The starting design is a 113-residue nanobody modelled against a HAD family hydrolase from Flavobacteriaceae, where it sits across a helix and the neighbouring strand and loops.

Target: MKTILVDAWNTFITESGIDPEIMALLDRFPNPKIIVTNANEEEQAAFGMVNLPYPLYSMSHHPDKTDPYYFECLLKAYELKAEDTVYFEHNADAVASAAAVGIKTHWYDKDLRDHKKLQEFLERSM

Starting design: DVQLVESGGGLVQPGGSLRLSCAASESIAGINALAWYRQGPGEQRELVAVITRKGYIFYADSVKGRFTISRDNAKNMVYLLMSNLRPEDTAVYYCNRDTDAPWGQGTQVTVSS

Predicted structure:
Amino acid sequence: MKTILVDAWNTFITESGIDPEIMALLDRFPNPKIIVTNANEEEQAAFGMVNLPYPLYSMSHHPDKTDPYYFECLLKAYELKAEDTVYFEHNADAVASAAAVGIKTHWYDKDLRDHKKLQEFLERSM
Amino acid sequence: DVQLVESGGGLVQPGGSLRLSCAASESIAGINALAWYRQGPGEQRELVAVITRKGYIFYADSVKGRFTISRDNAKNMVYLLMSNLRPEDTAVYYCNRDTDAPWGQGTQVTVSS
Repeated sequence: MKTILVDAWNTFITESGIDPEIMALLDRFPNPKIIVTNANEEEQAAFGMVNLPYPLYSMSHHPDKTDPYYFECLLKAYELKAEDTVYFEHNADAVASAAAVGIKTHWYDKDLRDHKKLQEFLERSM
Repeated sequence: DVQLVESGGGLVQPGGSLRLSCAASESIAGINALAWYRQGPGEQRELVAVITRKGYIFYADSVKGRFTISRDNAKNMVYLLMSNLRPEDTAVYYCNRDTDAPWGQGTQVTVSS
């Protein structure tokens, strides 16, 4: 069963709180979910990344998701294989970073917020 | 505040090739990622390709094997070499450094049968 990595700020959560359509969509999949962020603990509190429904992974900017090492460490910490992991993310840097370690990744347009495209990606990748 | 200007679009036949260029107003050597996006008629913008400062590359599944992204830090240029073009590749193509920067005007690519 594949694990779904979920980008935090500008994707799963915004100034308006958790995107209810993304949460509803993710809850339809029995797969494990991990929220991934650059944010340290102070930034997490400031951005409202508290009491989230899924585990949160951060390296507190050491490094940011723009470095493939972030995802290597994440895979090791959760004992995951890249081929058993999928990811959606709004930042093109992080998309390239995750893809470099073999994680199948979907670019999520944070301005358009196309949840049908996201659903198709998730269904196709499982 | 770097500015990126797209060029090199045009009309081509199916199976043809084009090379798009993205010229930066300042040094791109320190920019972590440069990317091409596209928006087809009646469609939403999609990420096409990314190249990072360290040389990691991403391609959308729809273009993998046909498109090649490259960067030339000495010339402050990013390129998208498009081969074996299909009508579905018809779009306005945009270059950007990340999702935080304003979009430029883009360059139109039209693949006409």

Numbering runs sequentially along each chain, not by an antibody scheme. The binder's CDR2 residues V50 and F58 cover the target helix at A92, V95, A96 and A99, while binder Y56 rests on target P68 and A100. Binder K54 forms a salt bridge with target D67, and binder A33 meets target D93. Framework residues Y37, Q44 and L47 extend the footprint to target W107 and L112. All structures and outcomes here are computed predictions, not experimental findings.

Q: Is the grip predicted to weaken or strengthen with A to T at position 33, Y to N at 56, F to Y at 58 and A to S at 101?

A: It weakens, so the starting design remains the incumbent, the best so far. Three substitutions alter residues that touch the target, but the variant cannot be placed reliably, and none can be blamed individually.

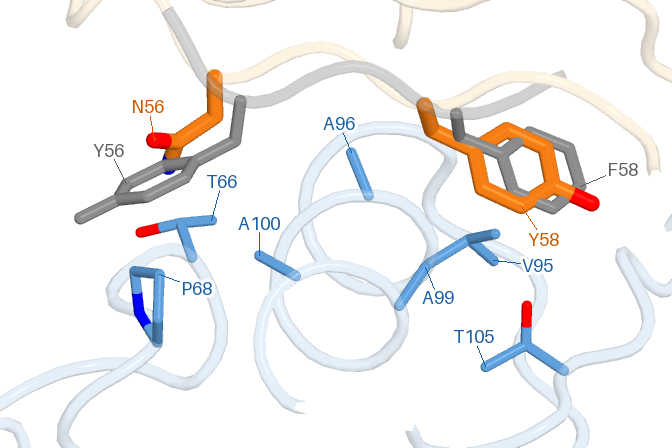
F to Y at 58 and Y to N at 56 near target P68, V95 and A96, with old side chains gray, new ones orange and target residues blue. Throughout, dashed lines are the polar contacts of just the one model drawn; the text follows the consensus of the predictions, so the two can differ.

Q: If V to A at position 50 were the only difference from the incumbent, would predicted binding remain the same?

A: No, it would decrease. Valine covers target A92 and A96, and alanine yields no dependable pose. Such small target side chains probably need more hydrophobic bulk opposite them.

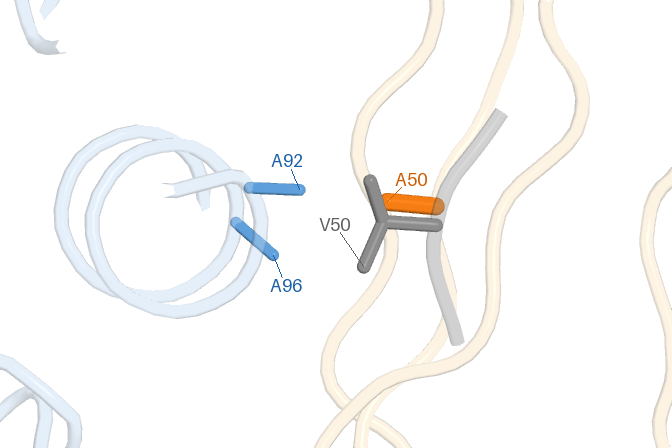
V to A at 50, with target A92 and A96.

Q: Would K to R at position 54, F to Y at 58, T to S at 99 and D to S at 100 be a step backward?

A: No, a predicted step forward, and all four carry over. Binder R54 keeps the salt bridge and Y58 the helix contacts. In CDR3, S99 gains a hydrogen bond to the backbone of target A92, and S100 grazes target K110 and D111. The backbone of binder A101 now bonds to target D111 and binder W103 meets target W107, though binder Q44 leaves target L112. Engaging CDR3 may explain the gain, but no substitution is isolated.

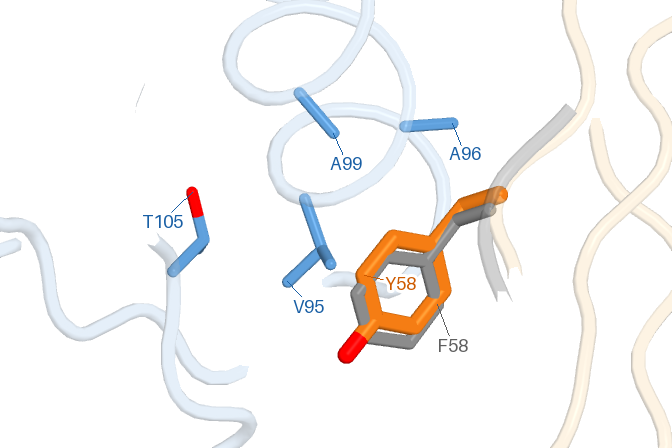
F to Y at 58, with target V95, A96 and A99.

Q: Tighter or looser binding after V to R at position 50, Y to T at 56 and A to L at 101?

A: Much looser, by prediction, with no reliable placement. A long, charged arginine plausibly fits poorly where valine covers target A92 and A96, though the other substitutions also alter contacting residues.

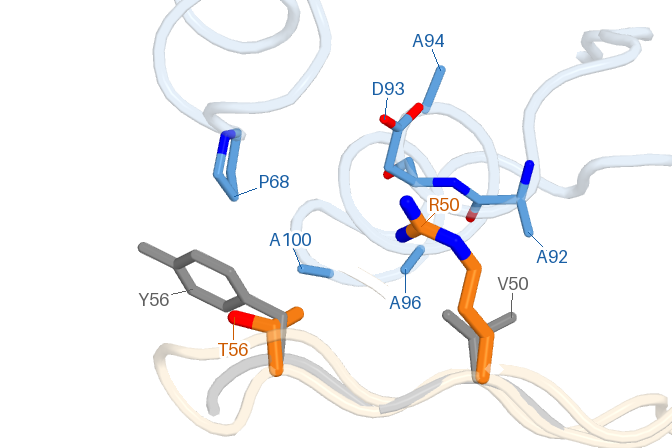
V to R at 50 and Y to T at 56, laid onto the earlier pose near target P68, A92 and A96.

Q: Does D to Q at position 98 compromise binding relative to the incumbent?

A: Yes, predicted binding suffers. This CDR3 aspartate only brushes target N91, and glutamine makes no lasting contact, while binder Y56 regains target A100. These contacts do not explain the loss.

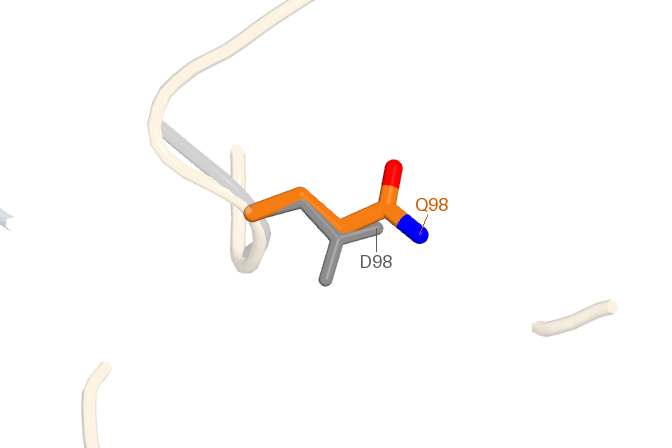
D to Q at 98, with no target residue close enough to draw.

Q: Does the grip weaken or strengthen with N to Y at position 32, Y to F at 56, S to Y at 99 and A to Y at 101?

A: The predicted grip weakens greatly, and the pose becomes uncertain. Binder S99 and A101 lie close enough to hydrogen-bond with target A92 and D111, so tyrosine rings may crowd that region.

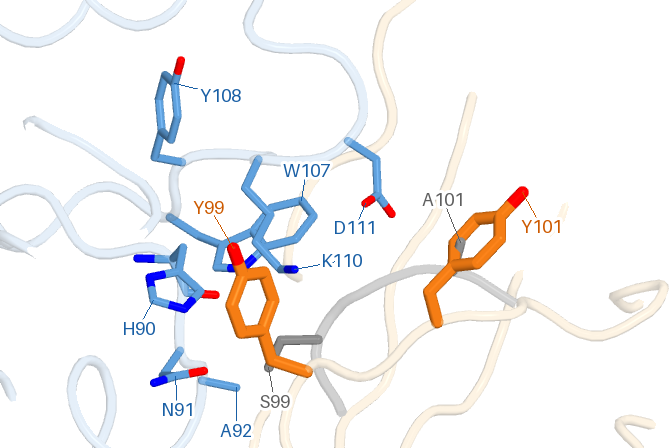
S to Y at 99 and A to Y at 101, laid onto the earlier pose near target A92, W107 and D111.

Q: If Y to I at position 56 were the only difference, would predicted binding remain the same?

A: No, it would increase greatly, making this the incumbent. Isoleucine keeps tyrosine's contact with target P68 and adds target A96, while binder R54 now also nestles against target D67. A compact, branched hydrocarbon seems to suit this nonpolar patch better than a long aromatic side chain.

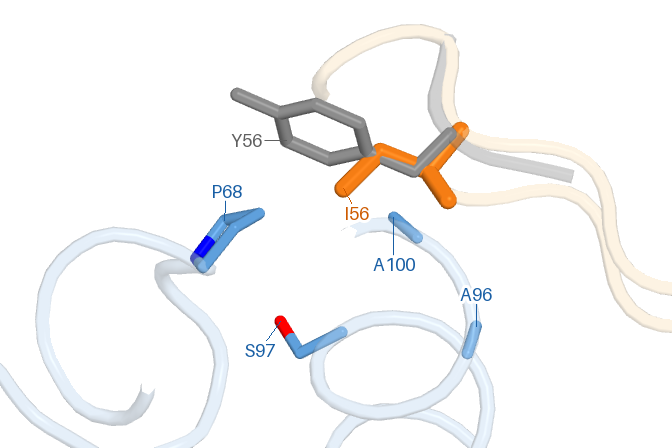
Y to I at 56, with target P68 and A96.

Q: Would R to K at position 53 be a step backward?

A: No, the prediction is more like standing still, and the incumbent stays. Both side chains are positive, and neither steadily touches the target from this CDR2 position.

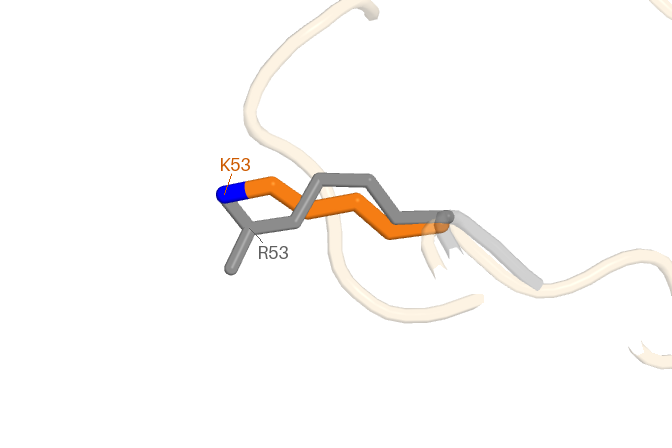
R to K at 53, with no target residue close enough to draw.

Q: Tighter or looser binding after A to S at position 33, R to N at 54, S to V at 99 and A to Y at 101?

A: Far looser in the model, which finds no trustworthy pose. Asparagine cannot form the salt bridge to target D67, and valine has no hydroxyl to offer target A92. Either could contribute, as could the bulk at binder position 101.

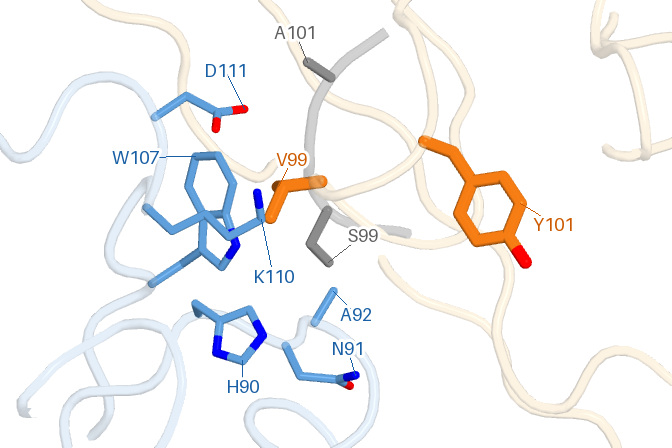
S to V at 99 and A to Y at 101, with target A92, W107 and D111.

Q: Do A to S at position 29, N to S at 32, A to T at 33 and S to D at 100 compromise binding?

A: Yes, they are predicted to. Neither new CDR1 serine holds a contact, but binder T33 adds a hydrogen bond to target D93, which binder T52 also meets, and binder D100 turns simple packing on target K110 into a salt bridge. However, binder S99 and A101 lose their hydrogen bonds, which may outweigh those gains.

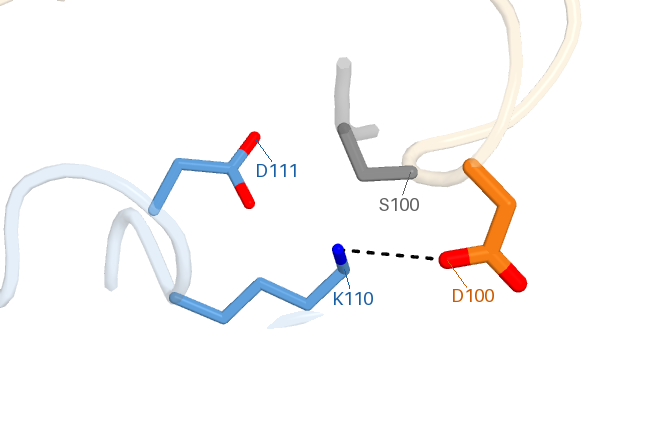
S to D at 100, with target K110 and D111.

Q: Does the grip weaken or strengthen with N to Q at position 32, R to Y at 54, I to L at 56 and S to D at 99?

A: The computed grip weakens sharply. The salt bridge to target D67 disappears, and leucine trades target P68 for target A100. Binder D99 bonds to target H90 instead of A92, binder A101 loses its bond, and binder D98 sits near the like-charged target D93. The damage is probably shared.

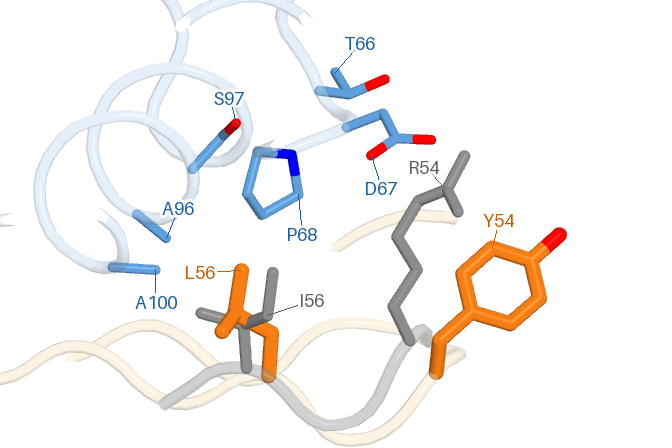
I to L at 56 and R to Y at 54, with target D67, P68 and A96.

Q: If I to V at position 31 were the only difference, would predicted binding remain the same?

A: Yes, about the same, and the incumbent stays. This CDR1 residue has no persistent target contact before or after losing one carbon.

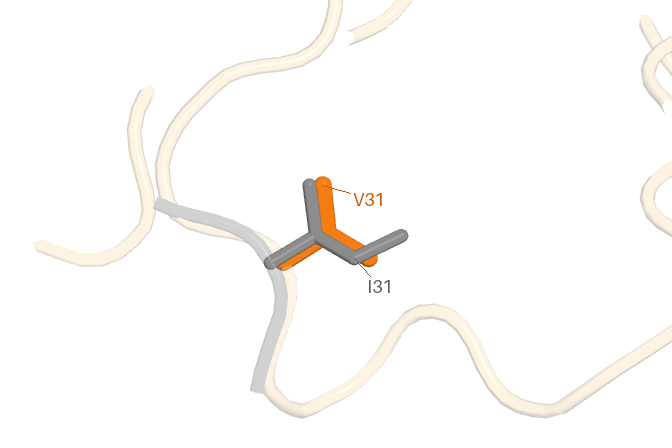
I to V at 31, with no target residue close enough to draw.

Q: Would I to N at position 56 be a step backward?

A: Yes, modelled binding worsens. Asparagine keeps target A96 but loses P68, although binder T52 picks up target D93. Being similar in size to isoleucine, it suggests that nonpolar character and shape matter here.

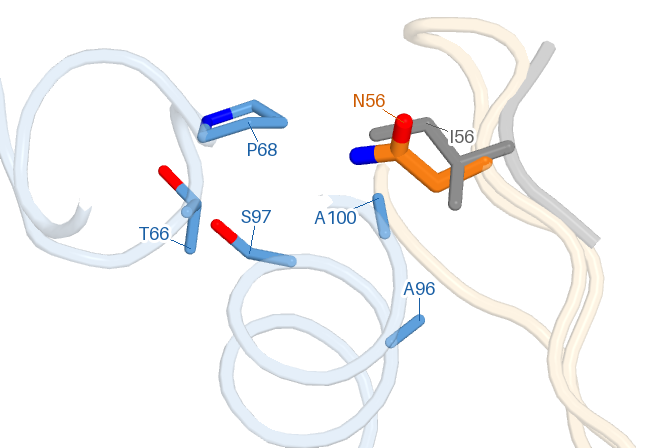
I to N at 56, with target P68 and A96.

Q: Tighter or looser binding after N to G at position 32, R to K at 53 and D to Q at 98?

A: Tighter, by prediction, and all three join the incumbent. The contacts offer no explanation: glycine skims target D93 as asparagine does, and the others make no steady contact. Alone, the substitution at 53 is neutral and that at 98 hurts an earlier incumbent, so glycine's flexibility may help, but it is not tested separately.

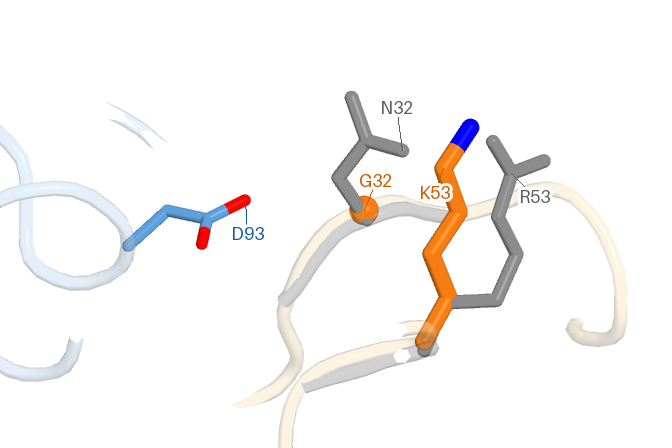
N to G at 32 and R to K at 53, with target D93.

Q: Do T to V at position 52, S to I at 99 and S to Q at 100 compromise binding?

A: Yes, predicted binding falls steeply, leaving no settled pose. Each substitution removes a hydroxyl. Isoleucine may be especially awkward where binder S99 tucks against target N91 and bonds to target A92.

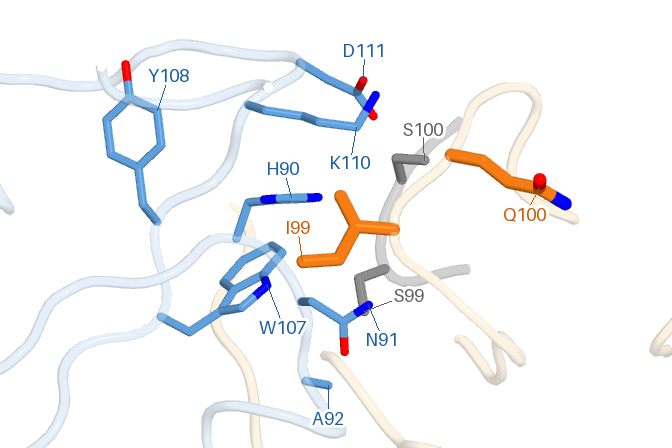
S to I at 99 and S to Q at 100, laid onto the earlier pose near target N91, A92 and K110.

Q: Does the grip weaken or strengthen with G to L at position 32, A to P at 35, R to N at 54 and S to G at 99?

A: It is predicted to weaken greatly, with no dependable placement. The side chains that bond to target T66, D67 and A92 are gone, and proline may distort the binder's backbone. Their separate effects are unknown.

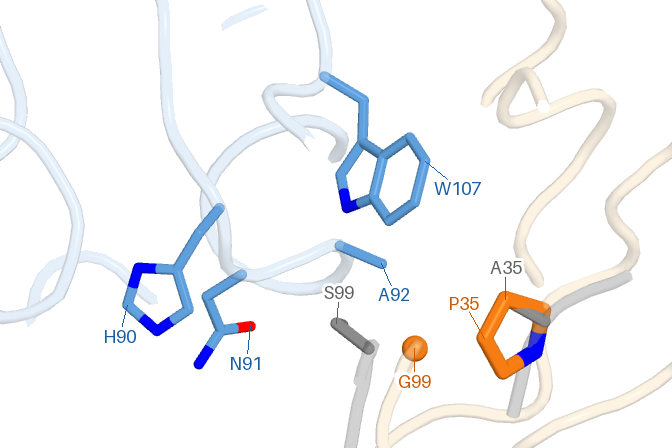
S to G at 99 and A to P at 35, with target N91, A92 and W107.

The best design overall carries G32, K53, R54, I56, Y58, Q98, S99 and S100. It is predicted to bind far better than the start, with a confidently modelled interface.

Final design: DVQLVESGGGLVQPGGSLRLSCAASESIAGIGALAWYRQGPGEQRELVAVITKRGIIYYADSVKGRFTISRDNAKNMVYLLMSNLRPEDTAVYYCNRQSSAPWGQGTQVTVSS

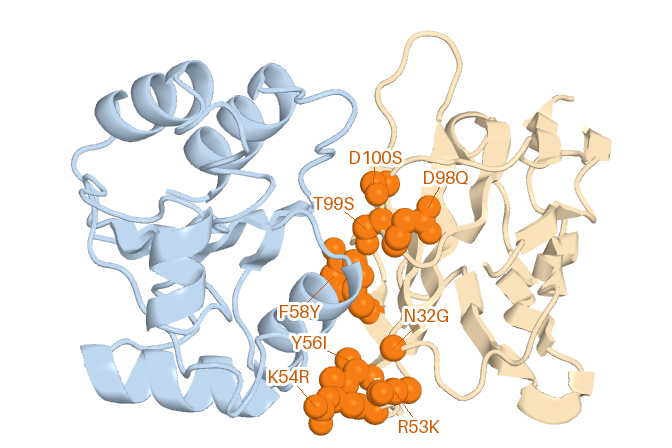
The final complex, target pale blue and binder pale orange, with side chains that differ from the start as orange spheres.

The predictions favor a binder that covers target P68, A92, V95, A96 and A99 with well-fitted hydrophobic side chains. Single substitutions support valine at binder position 50 and isoleucine at 56, beside an aromatic ring at 58. Framework Y37, R45, L47 and W103 gather around target W107.

Polar anchors flank this patch, though their support comes from combined substitutions: a positive residue at binder position 54 facing target D67, serine at 99 bonding to the backbone of target A92, and alanine at 101 with its backbone reaching target D111. The predictions disfavor shrinking position 50, placing asparagine at 56, and combinations that remove the charge at 54 or add bulk at 99 and 101.